User: The target is a Bola-like protein from Dothideomycetes.

Target sequence: MVPRVQRCYATEEQTPVEPPDYLDERELKVFETIKRELHPLKLDVQDISGGCGSMYAIDVVSERFKGLPVIKQHRLVNKILGDQMKDWHGVQLKTKAP

Starting antibody Fv, numbered sequentially along each chain: VH: QVQLQQSGAELVKPGASVKLSCKASGYTFKKIDMYWVKQRPGQGLEWIGEIYTEDDSTNFNEKFKSKATLTVDKSSSTAYMQLSSLTSEDSAVYYCTRGVLMKYWGQGTLVTVSA VL: DIQMTQSPASLSVSVGETVTITCRASENIDYSLAWYQQKQGKSPQLLVYAASDLVDGVPSRFSGSGSGTQYSLKINSLQSEDFGSYYCQHYSGTSRTFGGGTKLEIK

Computed backbone of the complex, before any changes:
């Protein structure tokens, strides 16, 4: 019996991302929402409005983006964030499939 | 790696004040936001309040607004909590902890208020 | 203020058993719920955040679940090192109320 060769993509190095301990309450809520919905391989969330909670930079890598053009990837993130974004003045999205 | 070292036990009389310290080490330019928790002997955990080191603003459990004062010395990475007008109800272990999720905790400071 | 009602207050169980601890919030906290373990004489340790996310290094026999106002911590196949006190805590909005705690004792 010949052993099957395993591909080395997305194998034993897949660990769930954890929020950094320096996230504030609003950043943490955004982080947790995206983590729950997208199961990301990488996730960074930062309030870029100087602590006002009105502008965020989000960098996310998820298998759920496979086969989607960037516009649809961003649309998916916007849908997931939904009501949280209602009071935001802006968002900078970096989305990528693995 | 992250360590929070709290000041030693205090024995104080009713009506006095005490100032507890919490020195943070093991991190660099991250925010030094500090949270404080009370635990009376044989009882549960009670959130006191927090201080945000970026602007020194505070947020308190309403029960503790007139009891506790929070400050920070950024040059020494040390947070302080002053407890005023002490009564026997203030006898407890007081913890400092870091982050909204409270992942890193100090060892606790026992305060005993005794006549 | 959001109040947390934790139950039971204590349990006496044997190694190998399954334990469930519950917390009820007085209003929706939308998964903003953490679980802590505190062993005698030591500081609390975070086990679970966001209702169901395990902190790295926490054994997989621990699991959190729930939504809205009702949440649970489950310990499958209890080990001797799991005894101690357990606390839930919400972090919804500007308050951070703990539950009353559950003391887990080995029978």
């Amino acid at each position: 019996m010949v052993p099957r060769v395993q591909r080395c993509y997305a194998t034993e190095e897949q660990t769930p991302v954890e929020p950094p301990d320096y996230l504030d309450e609003r950043e943490l809520k955004v982080f947790e929402t995206i983590k729950r919905e997208l199961h990301p391989l990488k996730l960074d969330v930062q309030d870029i409005s100087g602590g006002c909670g009105s502008m965020y930079a989000i960098d996310v890598v998820s298998e759920r983006f496979k086969g989607l053009p960037v516009i649809k990837q961003h649309r998916l993130v916007n849908k997931i964030l939904g009501d949280q974004m209602k009071d935001w003045h802006g968002v900078q999205l970096k989305t990528k499939a693995p | 790696q992250v360590q929070l070292q709290q000041s030693g036990a205090e024995l104080v009389k009713p009506g006095a004040s005490v100032k507890l310290s919490c020195k943070a080490s093991g991190y660099t330019f991250k925010k030094i936001d500090m949270y404080w928790v009370k635990q009376r002997p044989g009882q549960g955990l009670e959130w006191i309040g927090e201080i945000y080191t970026e602007d020194d603003s505070t947020n308190f459990n309403e029960k503790f607004k007139s009891k506790a004062t929070l400050t920070v010395d950024k040059s020494s990475s040390t947070a302080y909590m002053q407890l005023s007008s002490l009564t026997s109800e203030d006898s407890a272990v007081y913890y400092c902890t870091r982050g909204v999720l409270m992942k890193y905790w100090g060892q606790g400071t026992l305060v005993t208020v005794s006549a | 203020d959001i109040q947390m009602t934790q139950s039971p207050a204590s349990l006496s169980v044997s190694v190998g058993e399954t334990v469930t601890i519950t917390c009820r919030a007085s209003e929706n906290i939308d998964y903003s719920l953490a679980w802590y373990q505190q062993k005698q004489g030591k500081s609390p340790q975070l086990l679970v955040y966001a209702a169901s996310d395990l902190v790295d290094g926490v054994p997989s026999r621990f699991s959190g679940s729930g939504s809205g106002t009702q949440y649970s911590l489950k310990i499958n196949s209890l080990q001797s090192e799991d005894f101690g006190s357990y606390y839930c805590q919400h972090y919804s909005g500007t308050s951070r109320t703990f539950g009353g705690g559950t003391k887990l004792e080995i029978k």

Advisor: All structures and mutation effects here are inferred from computational predictions rather than measured.

User: Suppose someone swaps in VH E54K/R98K and VL S95T. Is that a predicted upgrade for binding?

Advisor: Yes, a large predicted upgrade, and this becomes the working design. VH R98K gives up a salt bridge to target D21, but VH V100 gains a backbone hydrogen bond there and packs against target L23, while VH Y35 hydrogen-bonds to target E25. VH K54 only grazes the target and VL T95 makes no steady contact, so the benefit may be indirect.

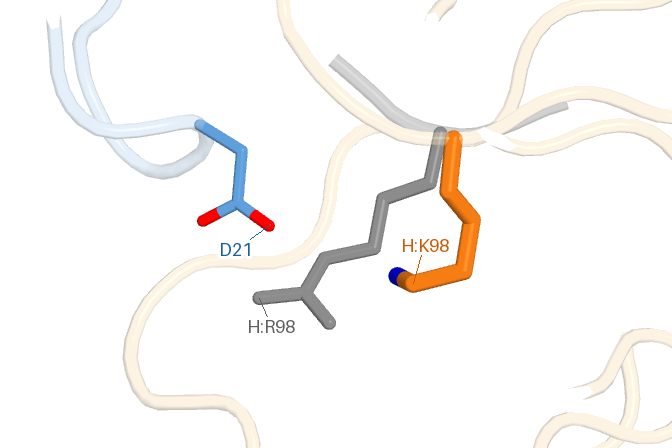
VH R98K near target D21, with the old side chain gray, the new one orange and the target blue. Each close-up shows one of several predicted models, with close polar atoms joined by dashes; a bond that most other predictions lack is treated as absent in the text.

User: After VH K31R/Y52E and VL D30E/Y91K, is the antibody expected to bind more or less avidly?

Advisor: Far less avidly, the prediction suggests. VL Y91K loses packing on target L28 and E32 and the hydrogen bond to the latter. The VH mutations drop a salt bridge to target E27 and a hydrogen bond to target E25. VL E30 still pairs with target K29 but lacks the backbone bond.

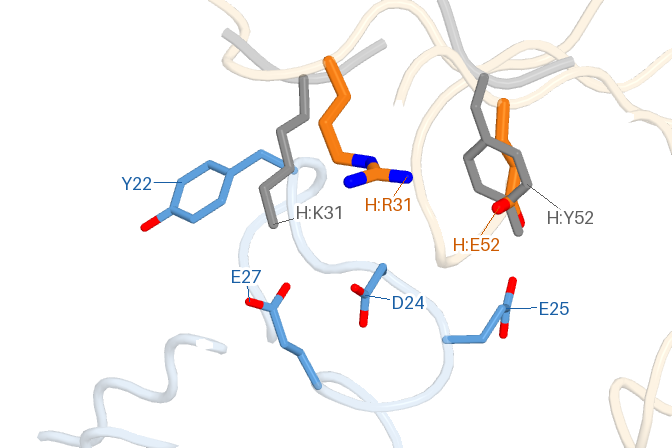
VH K31R/Y52E beside target Y22, D24, E25 and E27.

User: How do VH K31Y/Y104K and VL S32E/R96H change predicted affinity?

Advisor: They probably lower it sharply. The variant cannot be placed reliably, so its contacts are unknown. It removes the salt-bridge partners of target E27 and E25, and the ring resting on target D21.

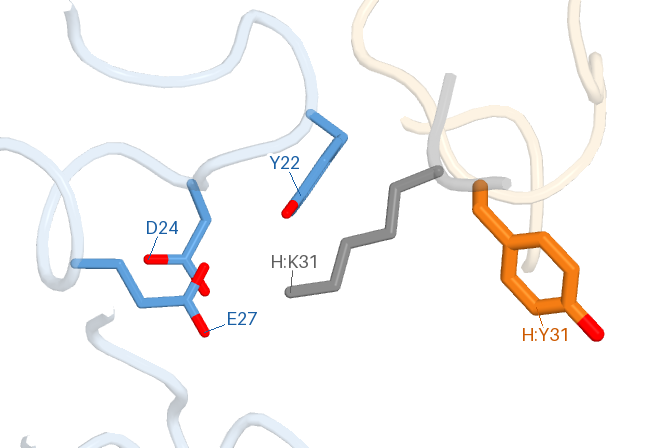
VH K31Y, overlaid on the earlier pose, near target Y22, D24 and E27.

User: Is the VH D33N/D55N variant a weaker or stronger partner in the predictions?

Advisor: Stronger, it appears, and both mutations join the working design. VH D33 sits near the like-charged target E25, so a neutral asparagine plausibly eases repulsion. VH position 55 has no steady contact either way. Elsewhere, VH K98 forms a salt bridge with target D21, VH I32 packs there too, and VH L101 reaches target P19.

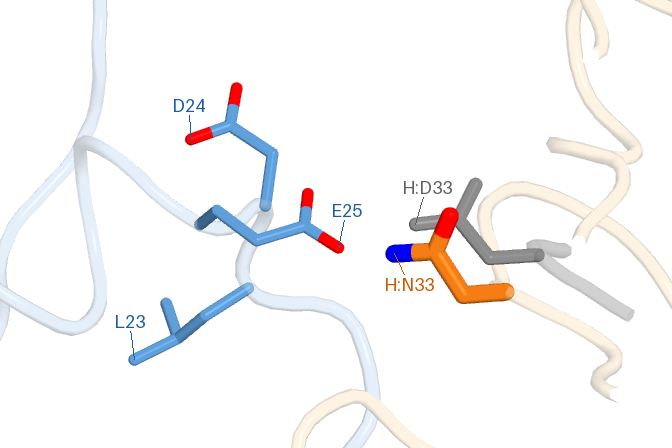
VH D33N beside target L23, D24 and E25.

User: Explain briefly how VL Y49F/Y91N changes binding.

Advisor: It erodes predicted binding severely. VL F49, in the framework, packs on target E18 and P19 but lacks the hydroxyl that bonds to target K35. The small VL N91 reproduces neither tyrosine's packing on target L28 and E32 nor its hydrogen bond.

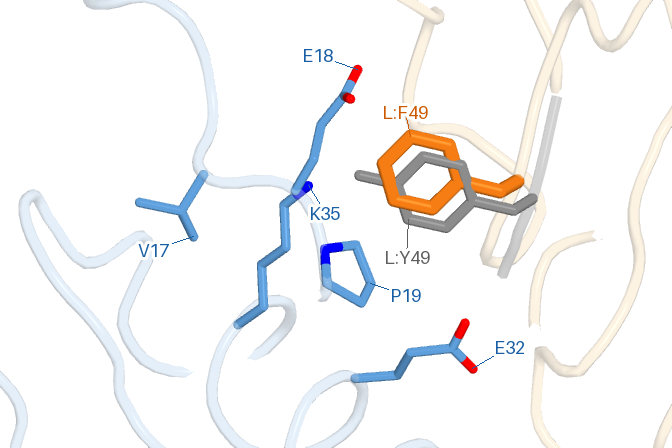
VL Y49F among target E18, P19, E32 and K35.

User: Suppose VH Y27R/V100Y/K103N goes in. Is that an upgrade?

Advisor: No, a large predicted downgrade, with no dependable binding geometry. In the working design, VH V100 nestles against target L23, E25 and L28, where tyrosine may be too bulky. VH K103N also removes the charge that pairs with target E18.

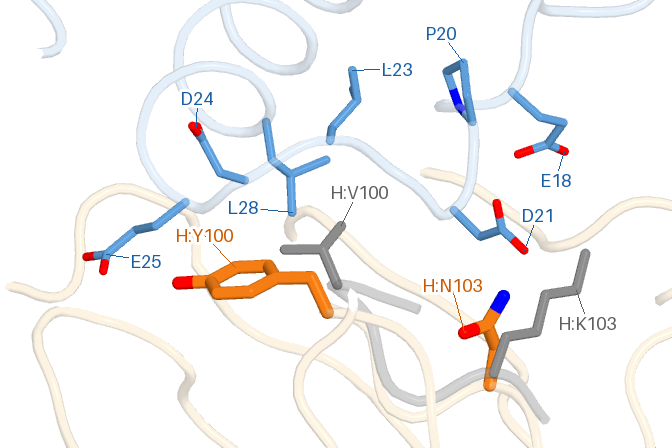
VH V100Y/K103N with target E18, D21, L23, E25 and L28.

User: After VH L101F and VL D30E, does the antibody bind more or less avidly?

Advisor: Much less avidly in the prediction, which leaves its placement uncertain. Phenylalanine may crowd the leucine's spot against target P19 and L28, and the longer glutamate may suit target K29 less well.

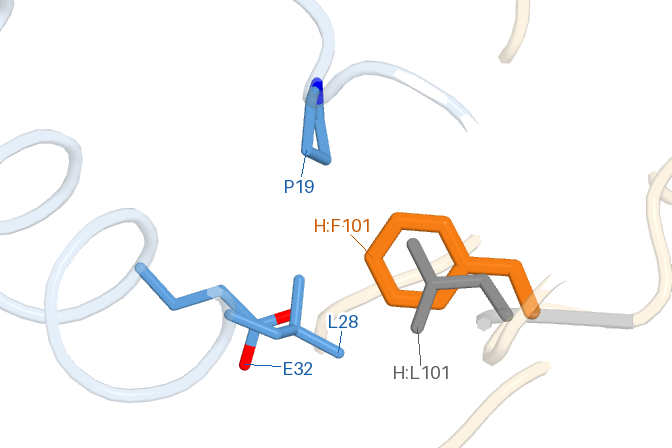
VH L101F near target P19, L28 and E32.

User: How do VH G99K and VL A50P change affinity?

Advisor: Computed affinity falls steeply, and no trustworthy complex emerges. VH G99 brushes target D21 and VL A50 lies against target E32. Losing a flexible glycine or adding a rigid proline could distort these loops.

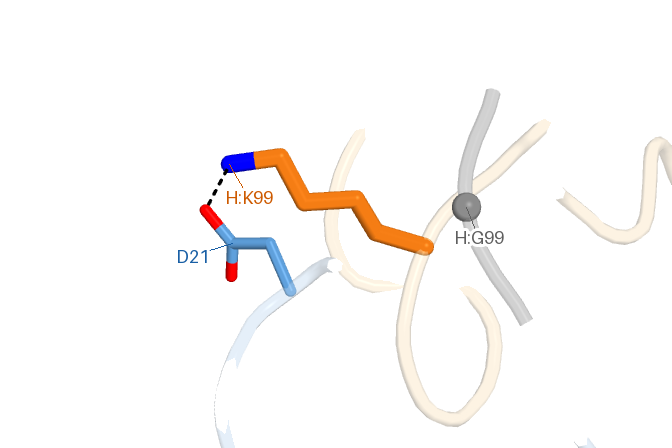
VH G99K beside target D21.

User: Is the variant with VH V100S/L101V and VL S32N/Y49V a weaker or stronger partner?

Advisor: Far weaker, by prediction. Its contacts are unresolved, but it shrinks side chains that cover target P19, L23 and L28, probably sacrificing hydrophobic packing, and removes the hydroxyl that bonds to target K35.

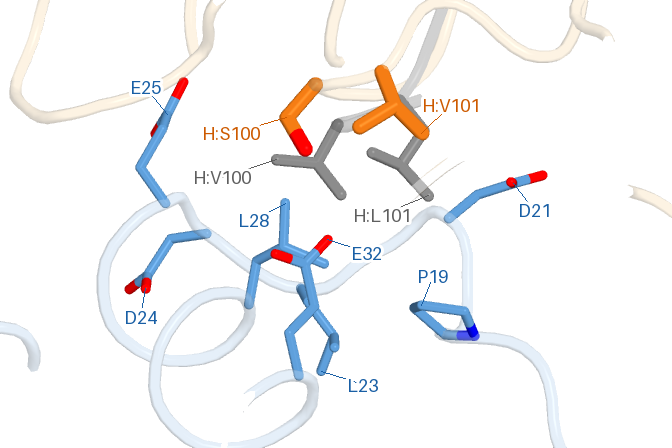
VH V100S/L101V, overlaid on the earlier pose, with target P19, D21, L23 and L28.

User: What do VH G99L and VL D30E/A50R do to binding?

Advisor: They greatly erode modelled binding. Arginine might seem a match for target E32, but VL A50 already packs against it, perhaps leaving little room. With no reliable structure, the other mutations are equally suspect.

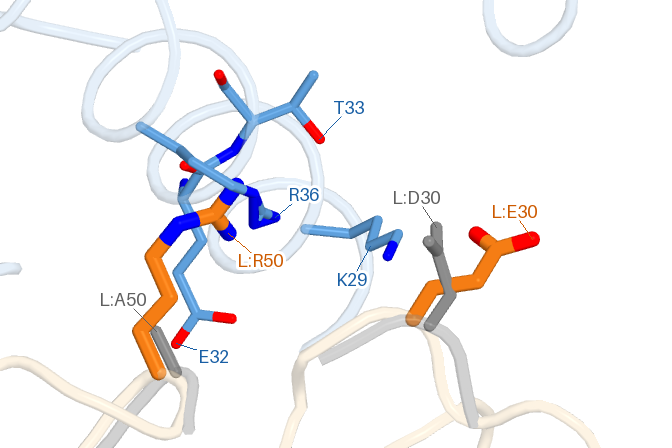
VL D30E/A50R, overlaid on the earlier pose, near target K29, E32, T33 and R36.

User: Suppose someone introduces VH Y27F and VL D53A/Y91F. Is that an upgrade?

Advisor: No, a large downgrade is predicted. VL F91 keeps its ring on target L28 but loses both packing and hydrogen bonding to target E32. VL D53A removes a salt bridge to target K35, while VH position 27 stays out of contact. The lost polar links are the likely cause.

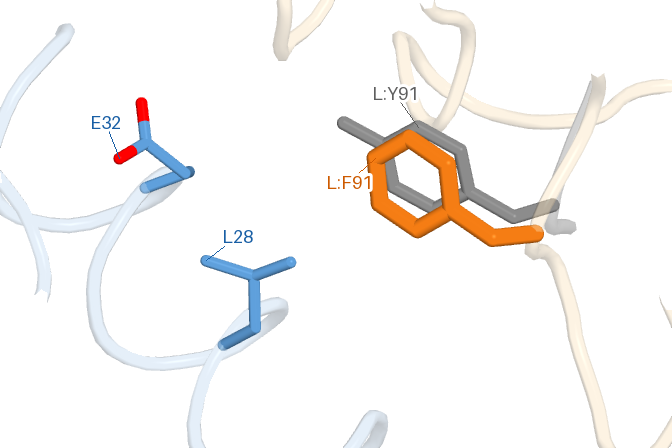
VL Y91F beside target L28 and E32.

User: After VH E50P/G99Q, is binding more or less avid?

Advisor: Less avid, as modelled. VH P50 removes a like charge near target E25, which VH Y52 now hydrogen-bonds, and VH Q99 leans on target D21. However, VH V100 loses its backbone bond to that aspartate and its packing on target L23, which may outweigh the gains.

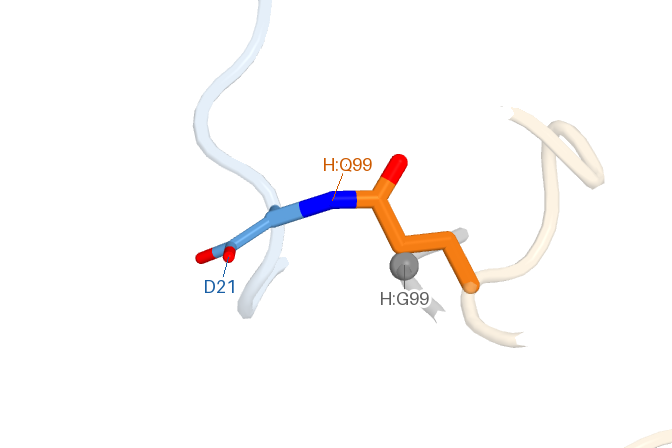
VH G99Q next to target D21.

User: How does VL Y91F/R96T change affinity?

Advisor: It is expected to lower it greatly. VL T96 cannot replace arginine's salt bridge to target E25, and VL F91 loses tyrosine's hold on target L28 and E32. CDR-L3 is left with almost no grip.

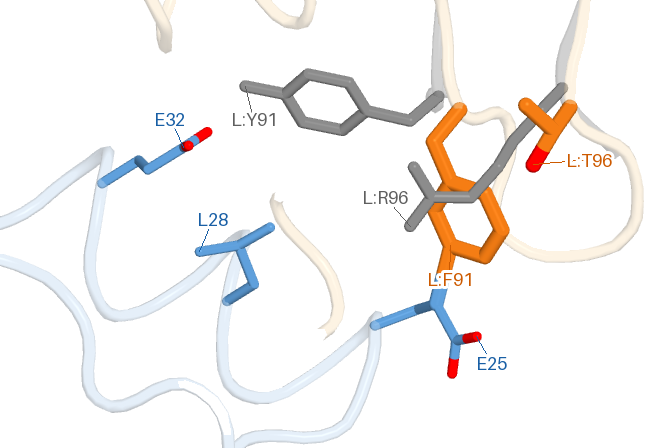
VL Y91F/R96T with target E25, L28 and E32.

User: Is the variant with VH Y35F/E50L and VL V55N/D56V a weaker or stronger partner?

Advisor: Stronger, the prediction suggests, and it becomes the working design. VH E50L removes a negative charge near target E25, perhaps offsetting the hydrogen bond that VH Y35F loses there. VL D56V trades a backbone bond to target E18 for packing, and VL N55 makes no steady contact. Less repulsion from this acidic surface is plausible, though no mutation is tested alone.

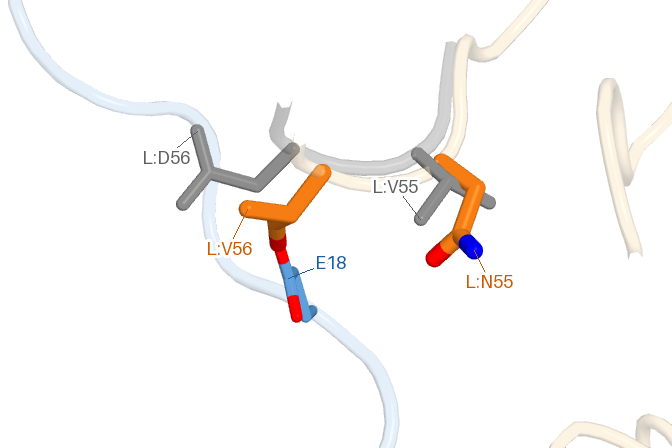
VL V55N/D56V near target E18.

User: Explain briefly how VH Y52K/G99K/V100Y changes binding.

Advisor: It erodes predicted binding heavily. VH K99 gains a salt bridge to target D21 and VH Y100 a hydrogen bond to target E25. Yet the backbone bond to target D21 and packing on target L23 vanish, and target E25 loses its bonds from VH Y52 and VL R96. The new contacts apparently displace better ones.

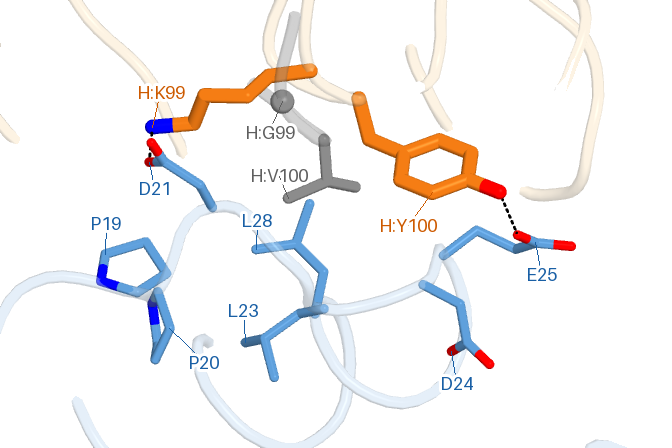
VH G99K/V100Y among target D21, L23, D24, E25 and L28.

User: Suppose VH V100Y/L101F/K103Y and VL D53Q go in. Is that an upgrade?

Advisor: No, a large predicted downgrade, without a credible docked arrangement. The aromatic rings may overfill the space around target L28, and the salt-bridge partners of target E18 and K35 are gone.

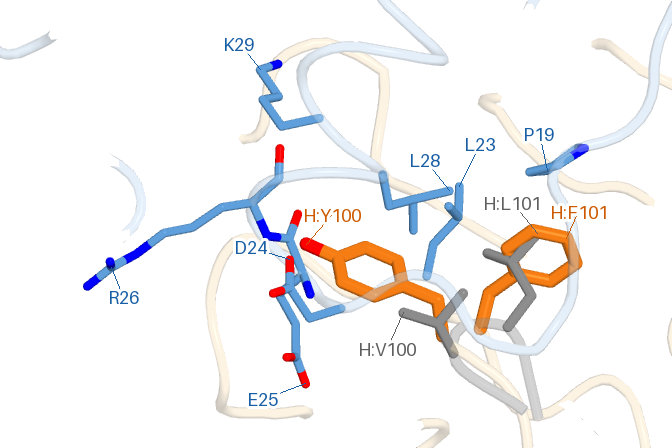
VH V100Y/L101F, overlaid on the earlier pose, near target P19, L23, E25 and L28.

User: Which design comes out best overall?

Advisor: The one carrying VH D33N/Y35F/E50L/E54K/D55N/R98K and VL V55N/D56V/S95T, which is predicted to bind far better than the start, with a confidently modelled interface.

Its sequence: VH: QVQLQQSGAELVKPGASVKLSCKASGYTFKKINMFWVKQRPGQGLEWIGLIYTKNDSTNFNEKFKSKATLTVDKSSSTAYMQLSSLTSEDSAVYYCTKGVLMKYWGQGTLVTVSA VL: DIQMTQSPASLSVSVGETVTITCRASENIDYSLAWYQQKQGKSPQLLVYAASDLNVGVPSRFSGSGSGTQYSLKINSLQSEDFGSYYCQHYSGTTRTFGGGTKLEIK

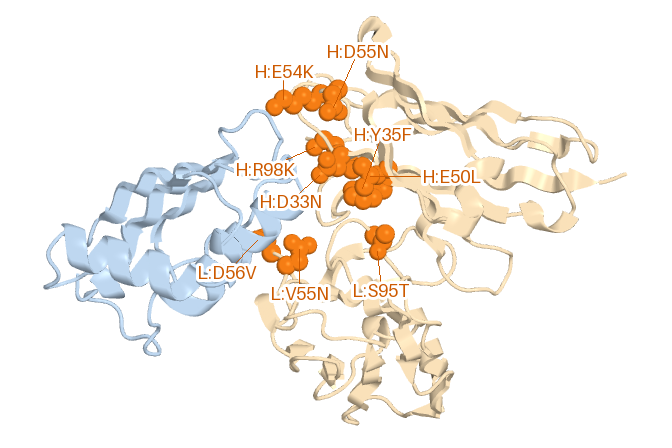
The final complex, with the target pale blue, the binder pale orange and the side chains that differ from the start as orange spheres.

User: What does this target want from a binder?

Advisor: The predictions favor a compact CDR-H3 against the target's acidic loop and the helix after it. That means glycine at VH 99 and modest aliphatic side chains at VH V100 and L101, covering target L28 while the valine's backbone bonds to target D21. Tyrosines supply both packing and hydrogen bonds, with VL Y91 bonding to target E32, VL Y49 to target K35 and VH Y52 to target E25.

Around them, matched charges are favored. VH K31, K98 and K103 meet target E27, D21 and E18, VL R96 meets target E25, and VL D30 and D53 meet target K29 and K35. Neutral residues appear preferable to acids at VH 33, VH 50 and VL 56.

The predictions disfavor added bulk at VH 99 to 101, replacing VL A50 or Y91, and stripping the salt bridges to target E18, E25 or K35. Because the mutations come in groups, each single-position preference remains an inference.